# Antibody substitutions against a Coat F domain-containing protein

Target, a Coat F domain-containing protein from Bacillales: MDPRLAQLLQMTSLYGTLAKFYEHSDPEKHIYFYKMHVQYEMQLVQMYWALHGHEHGQPESHSWDSHYHG

Starting antibody Fv, numbered sequentially along each chain: VH: QVQLQESGPGLVAPSQSLSITCTVSGFSLTDFSINWVRQPPGKGLEWLGMILVDDYTFYNSALKSRLSISKDNSKSQVFLKMNSLHTDDTARYYCARQFATGLDYWGQGTTLTVSS VL: DIVLTQSPASLSASVGETVTITCRASGNILKYLAWYQQKQGKSPQLLVYYADILEDGVPSRFSGSGSGTQYSLKINSLQPEDFGSYYCQHLFIPPSTFGGGTKLEIK

A model of the two together, with the target as the first chain:
Amino acid sequence: MDPRLAQLLQMTSLYGTLAKFYEHSDPEKHIYFYKMHVQYEMQLVQMYWALHGHEHGQPESHSWDSHYHG
Amino acid sequence: QVQLQESGPGLVAPSQSLSITCTVSGFSLTDFSINWVRQPPGKGLEWLGMILVDDYTFYNSALKSRLSISKDNSKSQVFLKMNSLHTDDTARYYCARQFATGLDYWGQGTTLTVSS
Amino acid sequence: DIVLTQSPASLSASVGETVTITCRASGNILKYLAWYQQKQGKSPQLLVYYADILEDGVPSRFSGSGSGTQYSLKINSLQPEDFGSYYCQHLFIPPSTFGGGTKLEIK
Repeated sequence: MDPRLAQLLQMTSLYGTLAKFYEHSDPEKHIYFYKMHVQYEMQLVQMYWALHGHEHGQPESHSWDSHYHG
Repeated sequence: QVQLQESGPGLVAPSQSLSITCTVSGFSLTDFSINWVRQPPGKGLEWLGMILVDDYTFYNSALKSRLSISKDNSKSQVFLKMNSLHTDDTARYYCARQFATGLDYWGQGTTLTVSS
Repeated sequence: DIVLTQSPASLSASVGETVTITCRASGNILKYLAWYQQKQGKSPQLLVYYADILEDGVPSRFSGSGSGTQYSLKINSLQPEDFGSYYCQHLFIPPSTFGGGTKLEIK
């Protein structure tokens, strides 16, 4: 697994667990951790598509922005 | 304290190229993705593309052959380039910070007019 | 590409009324949807993200709901400052797209 994906997966899972832990005991912490969970989930999902949605992996030598620098 | 500000040429002739710079402050480009959005006069919002924290980019499907997004994290700047300009590209151009599934801070936008 | 169909395209309402704006996606977007308000001459402002999380500082009379392909923004007890344009946006499978917008006018 790509180390960046692994880190994002760990953070997504951590914040999800913390949000669940505080769901009924601390509404402010629950909301904070839920927002962070959604933030990391979005970064994880977008990185997954960037790494696996690109035609045959151009991860280090190819950025899509340089695709148009012609 | 989070701010984004677009800076562009204002008026450009058809067939030329556009370069717009988004300068950000109050956050790091290593922590947040940036989206580009435009709005033609009197019309709705059109998503142009985004650059992820790790420099990966995604583009609007209809425009991708003409678009390029890049950034310089050390200068807190994101760049939008668009080639082969057409009068239909006349719009206000925004950069916006992504938080989670939304764009939580927007620049004021810069107007591009493409006119012969 | 996922298309967002926003309805109604325009709406007239009075102060104090409750209105609902809908956004239908051509495919499942898993709640990766945001709502924005744009007042004339201003930049858009985030109201709701992840379908139902209210952005900090947004009045509680705004609420979002939905899942799958069907999403709604509800505005209870309209205030004079709520008139303007509203947009939905998905950030699921790239490319991202916006809905066509809803213009909310005072009756």

All structures and outcomes here are computed, and none has been checked by experiment.

## Variant 1

Heavy Asp55, in CDR-H2, has no stable contact with the target. What does Asp55→Gly do?

Prediction: The substitution is computed to be strongly unfavorable, leaving no reliable binding pose. Contacts do not explain this, though glycine may loosen the loop.

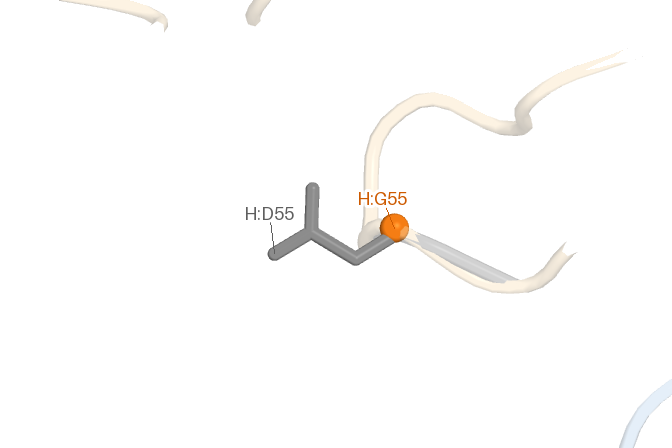
Heavy Asp55→Gly overlaid on the earlier pose, with the old side chain gray, the new residue orange and target residues blue (none is near enough to appear here). These views use one predicted model apiece and draw its polar contacts as dashes; some don't hold up in repeat predictions, and the text doesn't count them.

## Variant 2

Light Ile93, in CDR-L3, rests against target Trp49. How does Ile93→Asn fare?

Prediction: This is computed to be favorable and becomes the best design so far. Asparagine still meets Trp49, so the contact apparently needs no hydrophobic side chain; a polar one may better suit partial exposure to water.

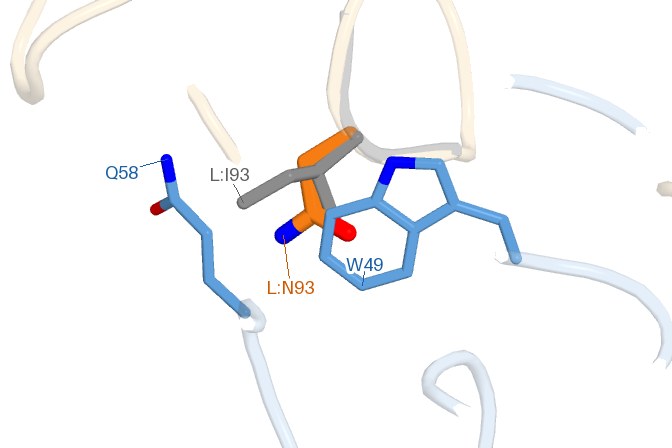
Light Ile93→Asn near target Trp49 and Gln58, with the old binder overlaid on the new pose.

## Variant 3

Heavy Phe58, in CDR-H2, lies against target Trp49 and Ala50. What follows from Phe58→His?

Prediction: The exchange is computed to be unfavorable. Histidine keeps both contacts and hydrogen-bonds to the backbone of target Gln46, which heavy Met50 now also touches. Partly burying a polar ring may offset these gains.

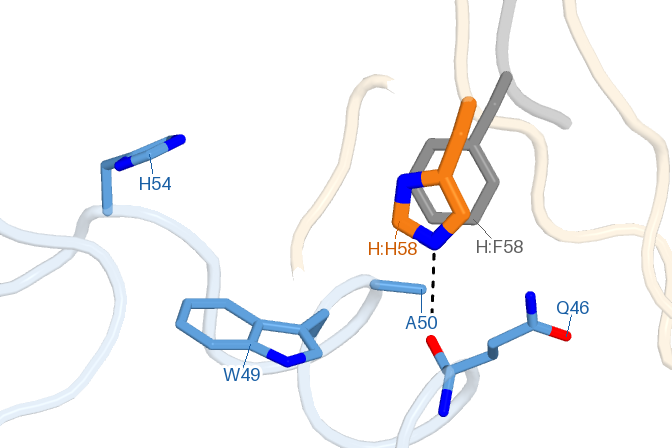
Heavy Phe58→His with target Gln46, Trp49, Ala50 and His54.

## Variant 4

Heavy Phe99, in CDR-H3, contacts target Lys35 and Gln39. What is the effect of Phe99→Trp?

Prediction: Tryptophan is computed to be unfavorable. It retains only Gln39, and heavy Asp31 loses its backbone hydrogen bond to target Gln43. The larger ring may shift the fit.

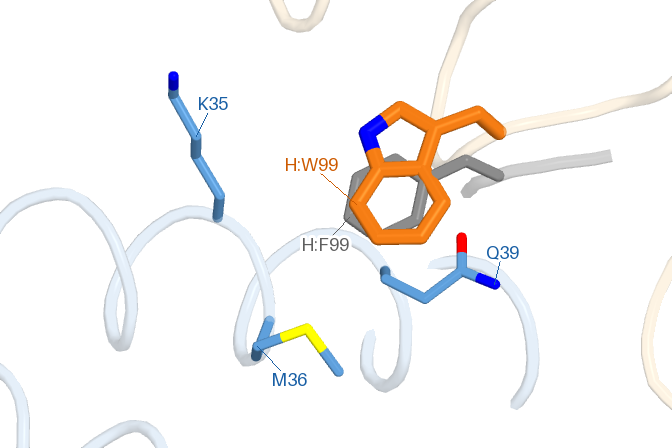
Heavy Phe99→Trp with target Lys35, Met36 and Gln39.

## Variant 5

Heavy Asp31, in CDR-H1, forms a backbone hydrogen bond to target Gln43. What happens with Asp31→Gly?

Prediction: The result is computed to be neutral, and the best design so far stands. The bond persists, as it can without a side chain.

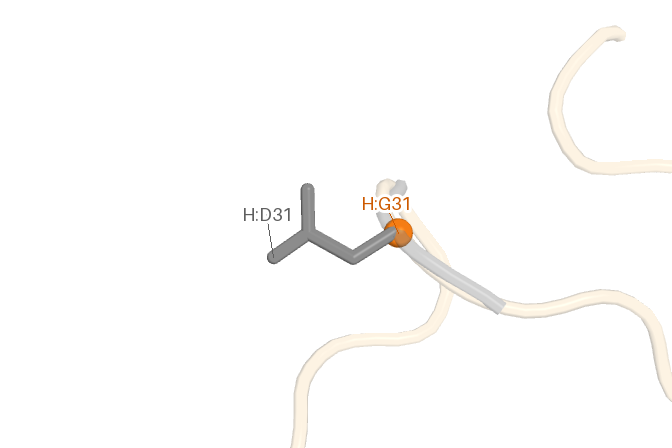
Heavy Asp31→Gly, with no target residue near enough to appear.

## Variant 6

Light Phe92, in CDR-L3, leans on target Trp49. How does Phe92→Ser compare?

Prediction: Serine is computed to be favorable and joins light Asn93 in the best design so far. It only grazes Trp49, but light Tyr32 now packs there. Removing one ring may let another settle against the tryptophan.

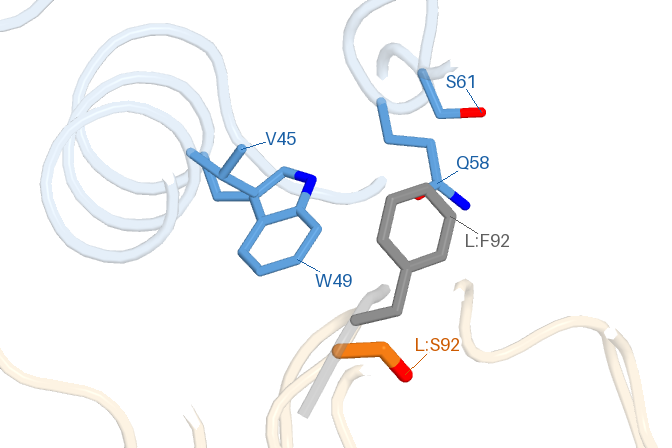
Light Phe92→Ser with target Val45, Trp49, Gln58 and Ser61.

## Variant 7

Light Leu30, in CDR-L1, just brushes target Gln58. What does Leu30→Tyr bring?

Prediction: Its effect is computed to be neutral, so leucine stays. Tyrosine makes fuller contact with Gln58, but that residue lies in a loop, which may be too mobile to reward it.

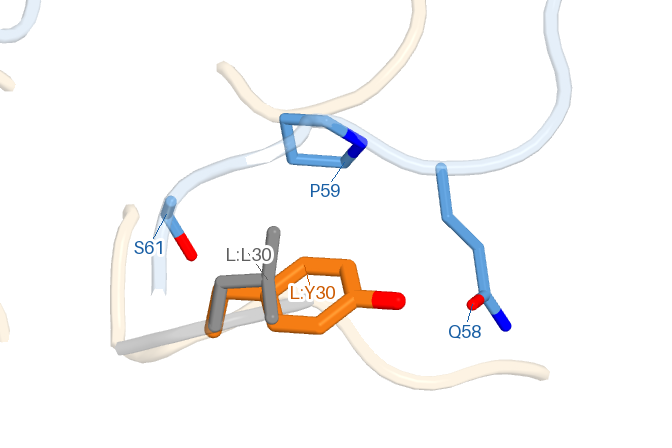
Light Leu30→Tyr with target Gln58, Pro59 and Ser61.

## Variant 8

Heavy Asp31 still bonds to target Gln43 through the backbone. What does Asp31→Gly do with light Ser92 present?

Prediction: Again it is computed to be neutral and is not kept. The bond survives, suggesting that the carboxylate contributes little.

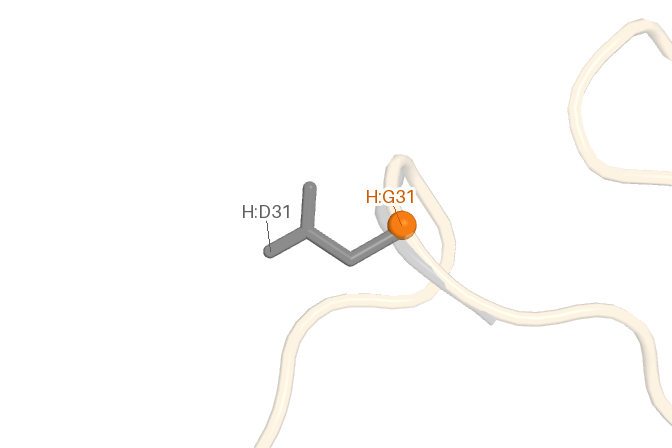
Heavy Asp31→Gly, with no target residue within drawing range.

## Variant 9

Heavy Ala100, in CDR-H3, touches target Val38 and makes a backbone hydrogen bond to target Gln39. What comes of Ala100→Leu?

Prediction: Leucine is computed to be strongly unfavorable, and no dependable pose emerges. With the backbone this close to the target helix, there is probably no room for it.

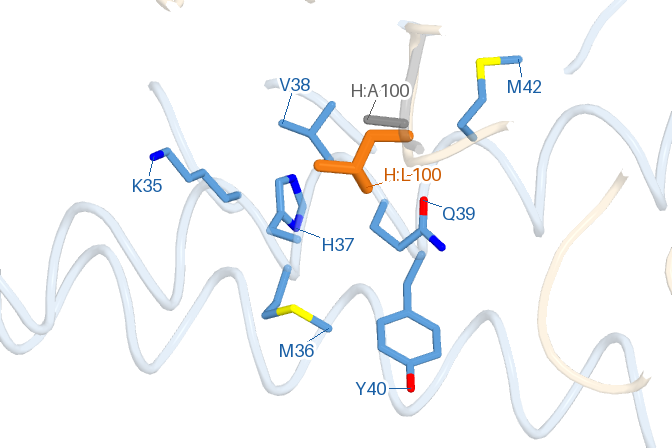
Heavy Ala100→Leu overlaid on the earlier pose, near target residues including Val38, Gln39 and Met42.

## Variant 10

Heavy Gln98, in CDR-H3, hydrogen-bonds to target Gln46. How does Gln98→Leu fare?

Prediction: This substitution is computed to be highly unfavorable, with the pose left uncertain. Leucine cannot replace the amide's bond and may leave nearby polar groups buried without partners.

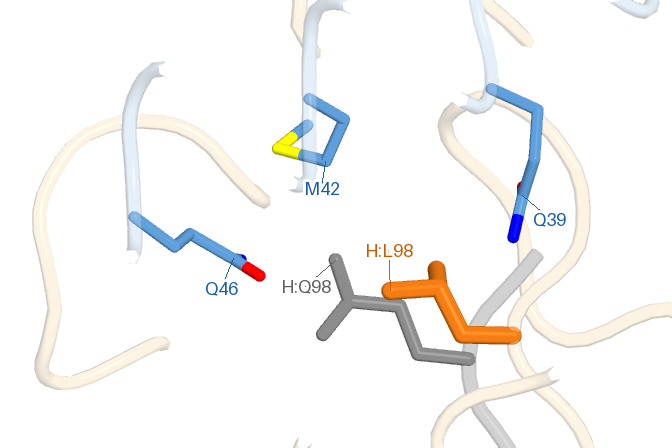
Heavy Gln98→Leu with target Gln39, Met42 and Gln46.

## Variant 11

Light Leu91, in CDR-L3, lightly touches target Met42, Gln46 and Trp49. What changes with Leu91→Ser?

Prediction: Overall it is computed to be neutral, and leucine remains. Serine grazes only Met42 and Trp49, and heavy Gln98 loses its bond to Gln46. That loss is tolerated here, so it probably does not fully explain variant 10.

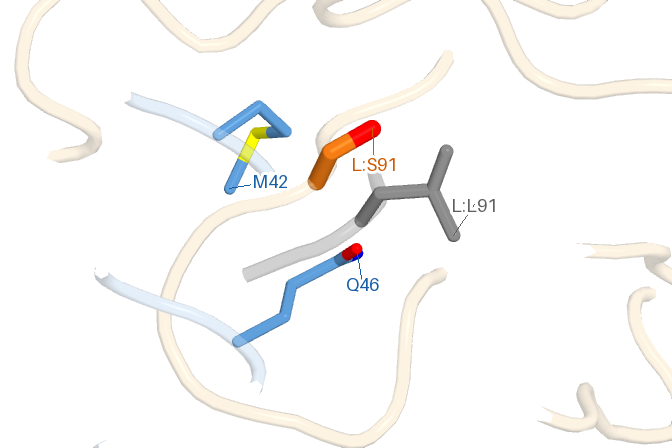
Light Leu91→Ser with target Met42 and Gln46.

## Variant 12

Heavy Phe99 sits against target Lys35 and Gln39. What does Phe99→Met do?

Prediction: Methionine is computed to be strongly unfavorable and yields no trustworthy pose. Together with variant 4, this suggests that the site needs phenylalanine's size and flat shape, beyond hydrophobicity alone.

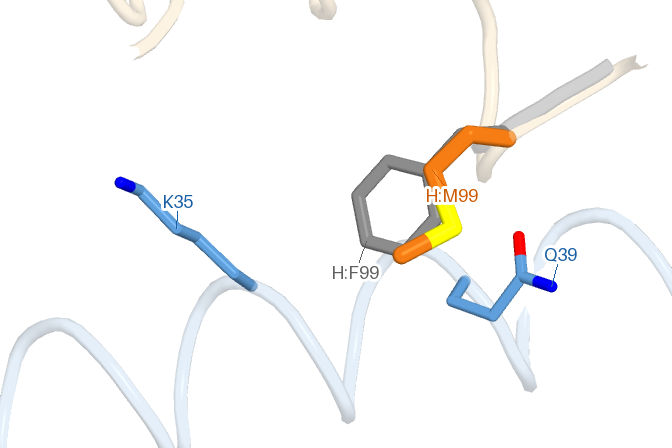
Heavy Phe99→Met overlaid on the earlier pose, with target Lys35 and Gln39.

## Variant 13

Heavy Phe58 contacts target Trp49 and Ala50. How does Phe58→His fare alongside light Ser92?

Prediction: Here it is computed to be neutral, and phenylalanine is retained. Histidine again keeps both contacts and bonds to the backbone of target Gln46, while heavy Leu52 and Tyr56 gain contact with target Met47. That packing may compensate for the ring's polarity in this background.

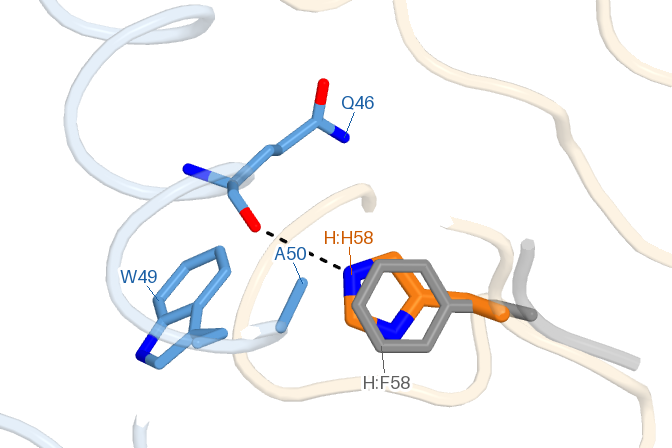
Heavy Phe58→His with target Gln46, Trp49 and Ala50.

## Variant 14

Light Tyr49, a framework residue, grazes target Lys35. What results from Tyr49→Glu?

Prediction: Glutamate is computed to be unfavorable. It only skims target Lys35 and Val38, forming no salt bridge. An unpaired charge may be costly here, or the lost ring may have supported neighboring loops.

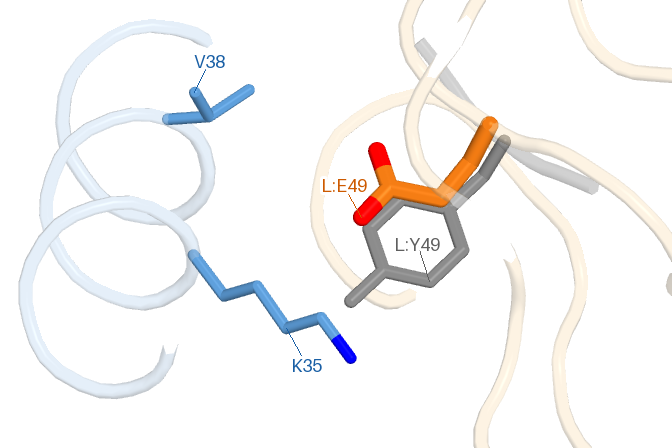
Light Tyr49→Glu with target Lys35 and Val38.

## Variant 15

Light Leu54, in CDR-L2, has marginal contact with target Lys35. What about Leu54→Met?

Prediction: The swap is computed to be neutral and is not adopted. Contact stays marginal, as might be expected for similar side chains at the periphery.

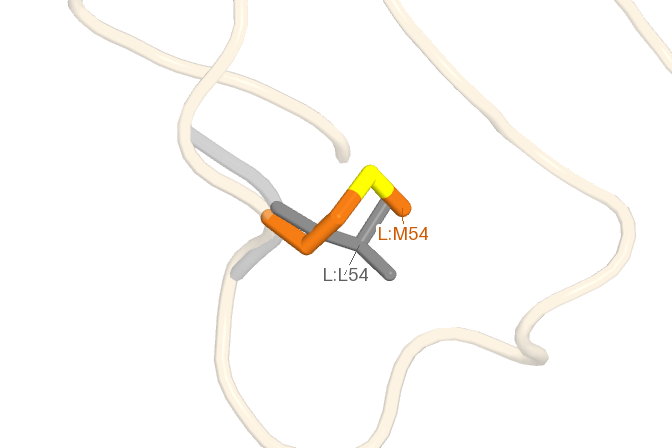
Light Leu54→Met, with no target residue close enough to show.

## Variant 16

Heavy Thr101, in CDR-H3, rests on target Met42. What does Thr101→Ser change?

Prediction: Threonine stays, as serine is computed to be neutral. Contact with Met42 thins, and light Ile53 trades target Lys35 for Val38. The methyl group appears dispensable.

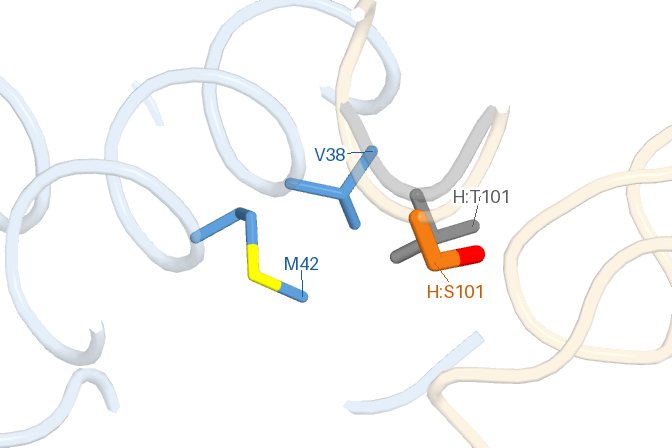
Heavy Thr101→Ser with target Val38 and Met42.

## Variant 17

Heavy Asp54, in CDR-H2, touches target Arg4 and Met47 and forms a salt bridge with the arginine. How does Asp54→Tyr compare?

Prediction: The substitution is computed to be neutral and is not carried forward. Tyrosine keeps both contacts without the salt bridge, while heavy Tyr56 gains a hydrogen bond to Arg4 and contact with Met47. These gains may balance the loss.

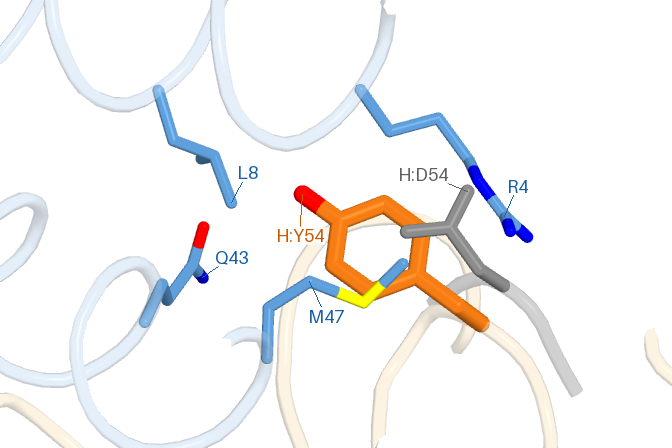
Heavy Asp54→Tyr with target Arg4, Leu8, Gln43 and Met47.

## The best design and what the target favors

The best design carries light Ile93→Asn and Phe92→Ser. It is computed to be much more favorable than the start, with a confidently predicted interface.

Its sequence: VH: QVQLQESGPGLVAPSQSLSITCTVSGFSLTDFSINWVRQPPGKGLEWLGMILVDDYTFYNSALKSRLSISKDNSKSQVFLKMNSLHTDDTARYYCARQFATGLDYWGQGTTLTVSS VL: DIVLTQSPASLSASVGETVTITCRASGNILKYLAWYQQKQGKSPQLLVYYADILEDGVPSRFSGSGSGTQYSLKINSLQPEDFGSYYCQHLSNPPSTFGGGTKLEIK

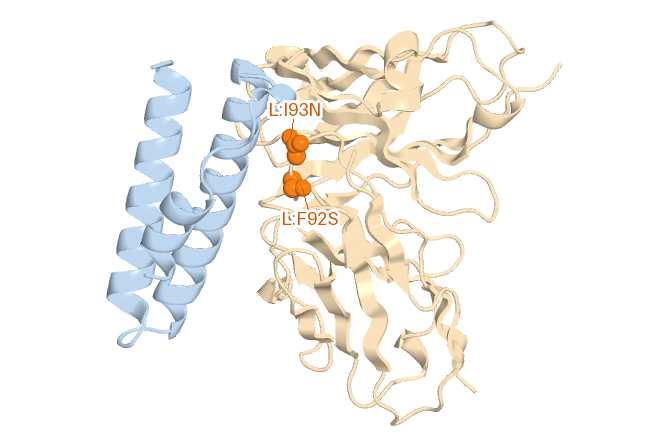
The final complex, with the target pale blue, the binder pale orange and the substituted side chains as orange spheres.

The predictions favor a closely fitted CDR-H3 along the target helix: a polar amide at heavy Gln98 facing target Gln46, a phenyl ring at heavy Phe99 against target Lys35 and Gln39, and a small side chain at heavy Ala100 beside target Val38.

Around target Trp49, they favor small polar residues at light 92 and 93, with light Tyr32, light Pro94 and heavy Phe58 providing the packing. Light Tyr32 also hydrogen-bonds to target Glu41. Other modelled contacts were never directly varied: light Tyr50 and Ile53 cover target Tyr34, light Asp56 pairs with target Lys35, and heavy Leu52 and Tyr56 meet target Gln46, Ala50 and Leu51.

Heavy 31, 54 and 101 and light 30, 54 and 91 tolerate the substitutions tried without benefiting. The predictions argue against leucine at heavy 98 or 100, tryptophan or methionine at heavy 99, glutamate at light 49, and glycine at heavy 55, even though that position makes no stable contact with the target.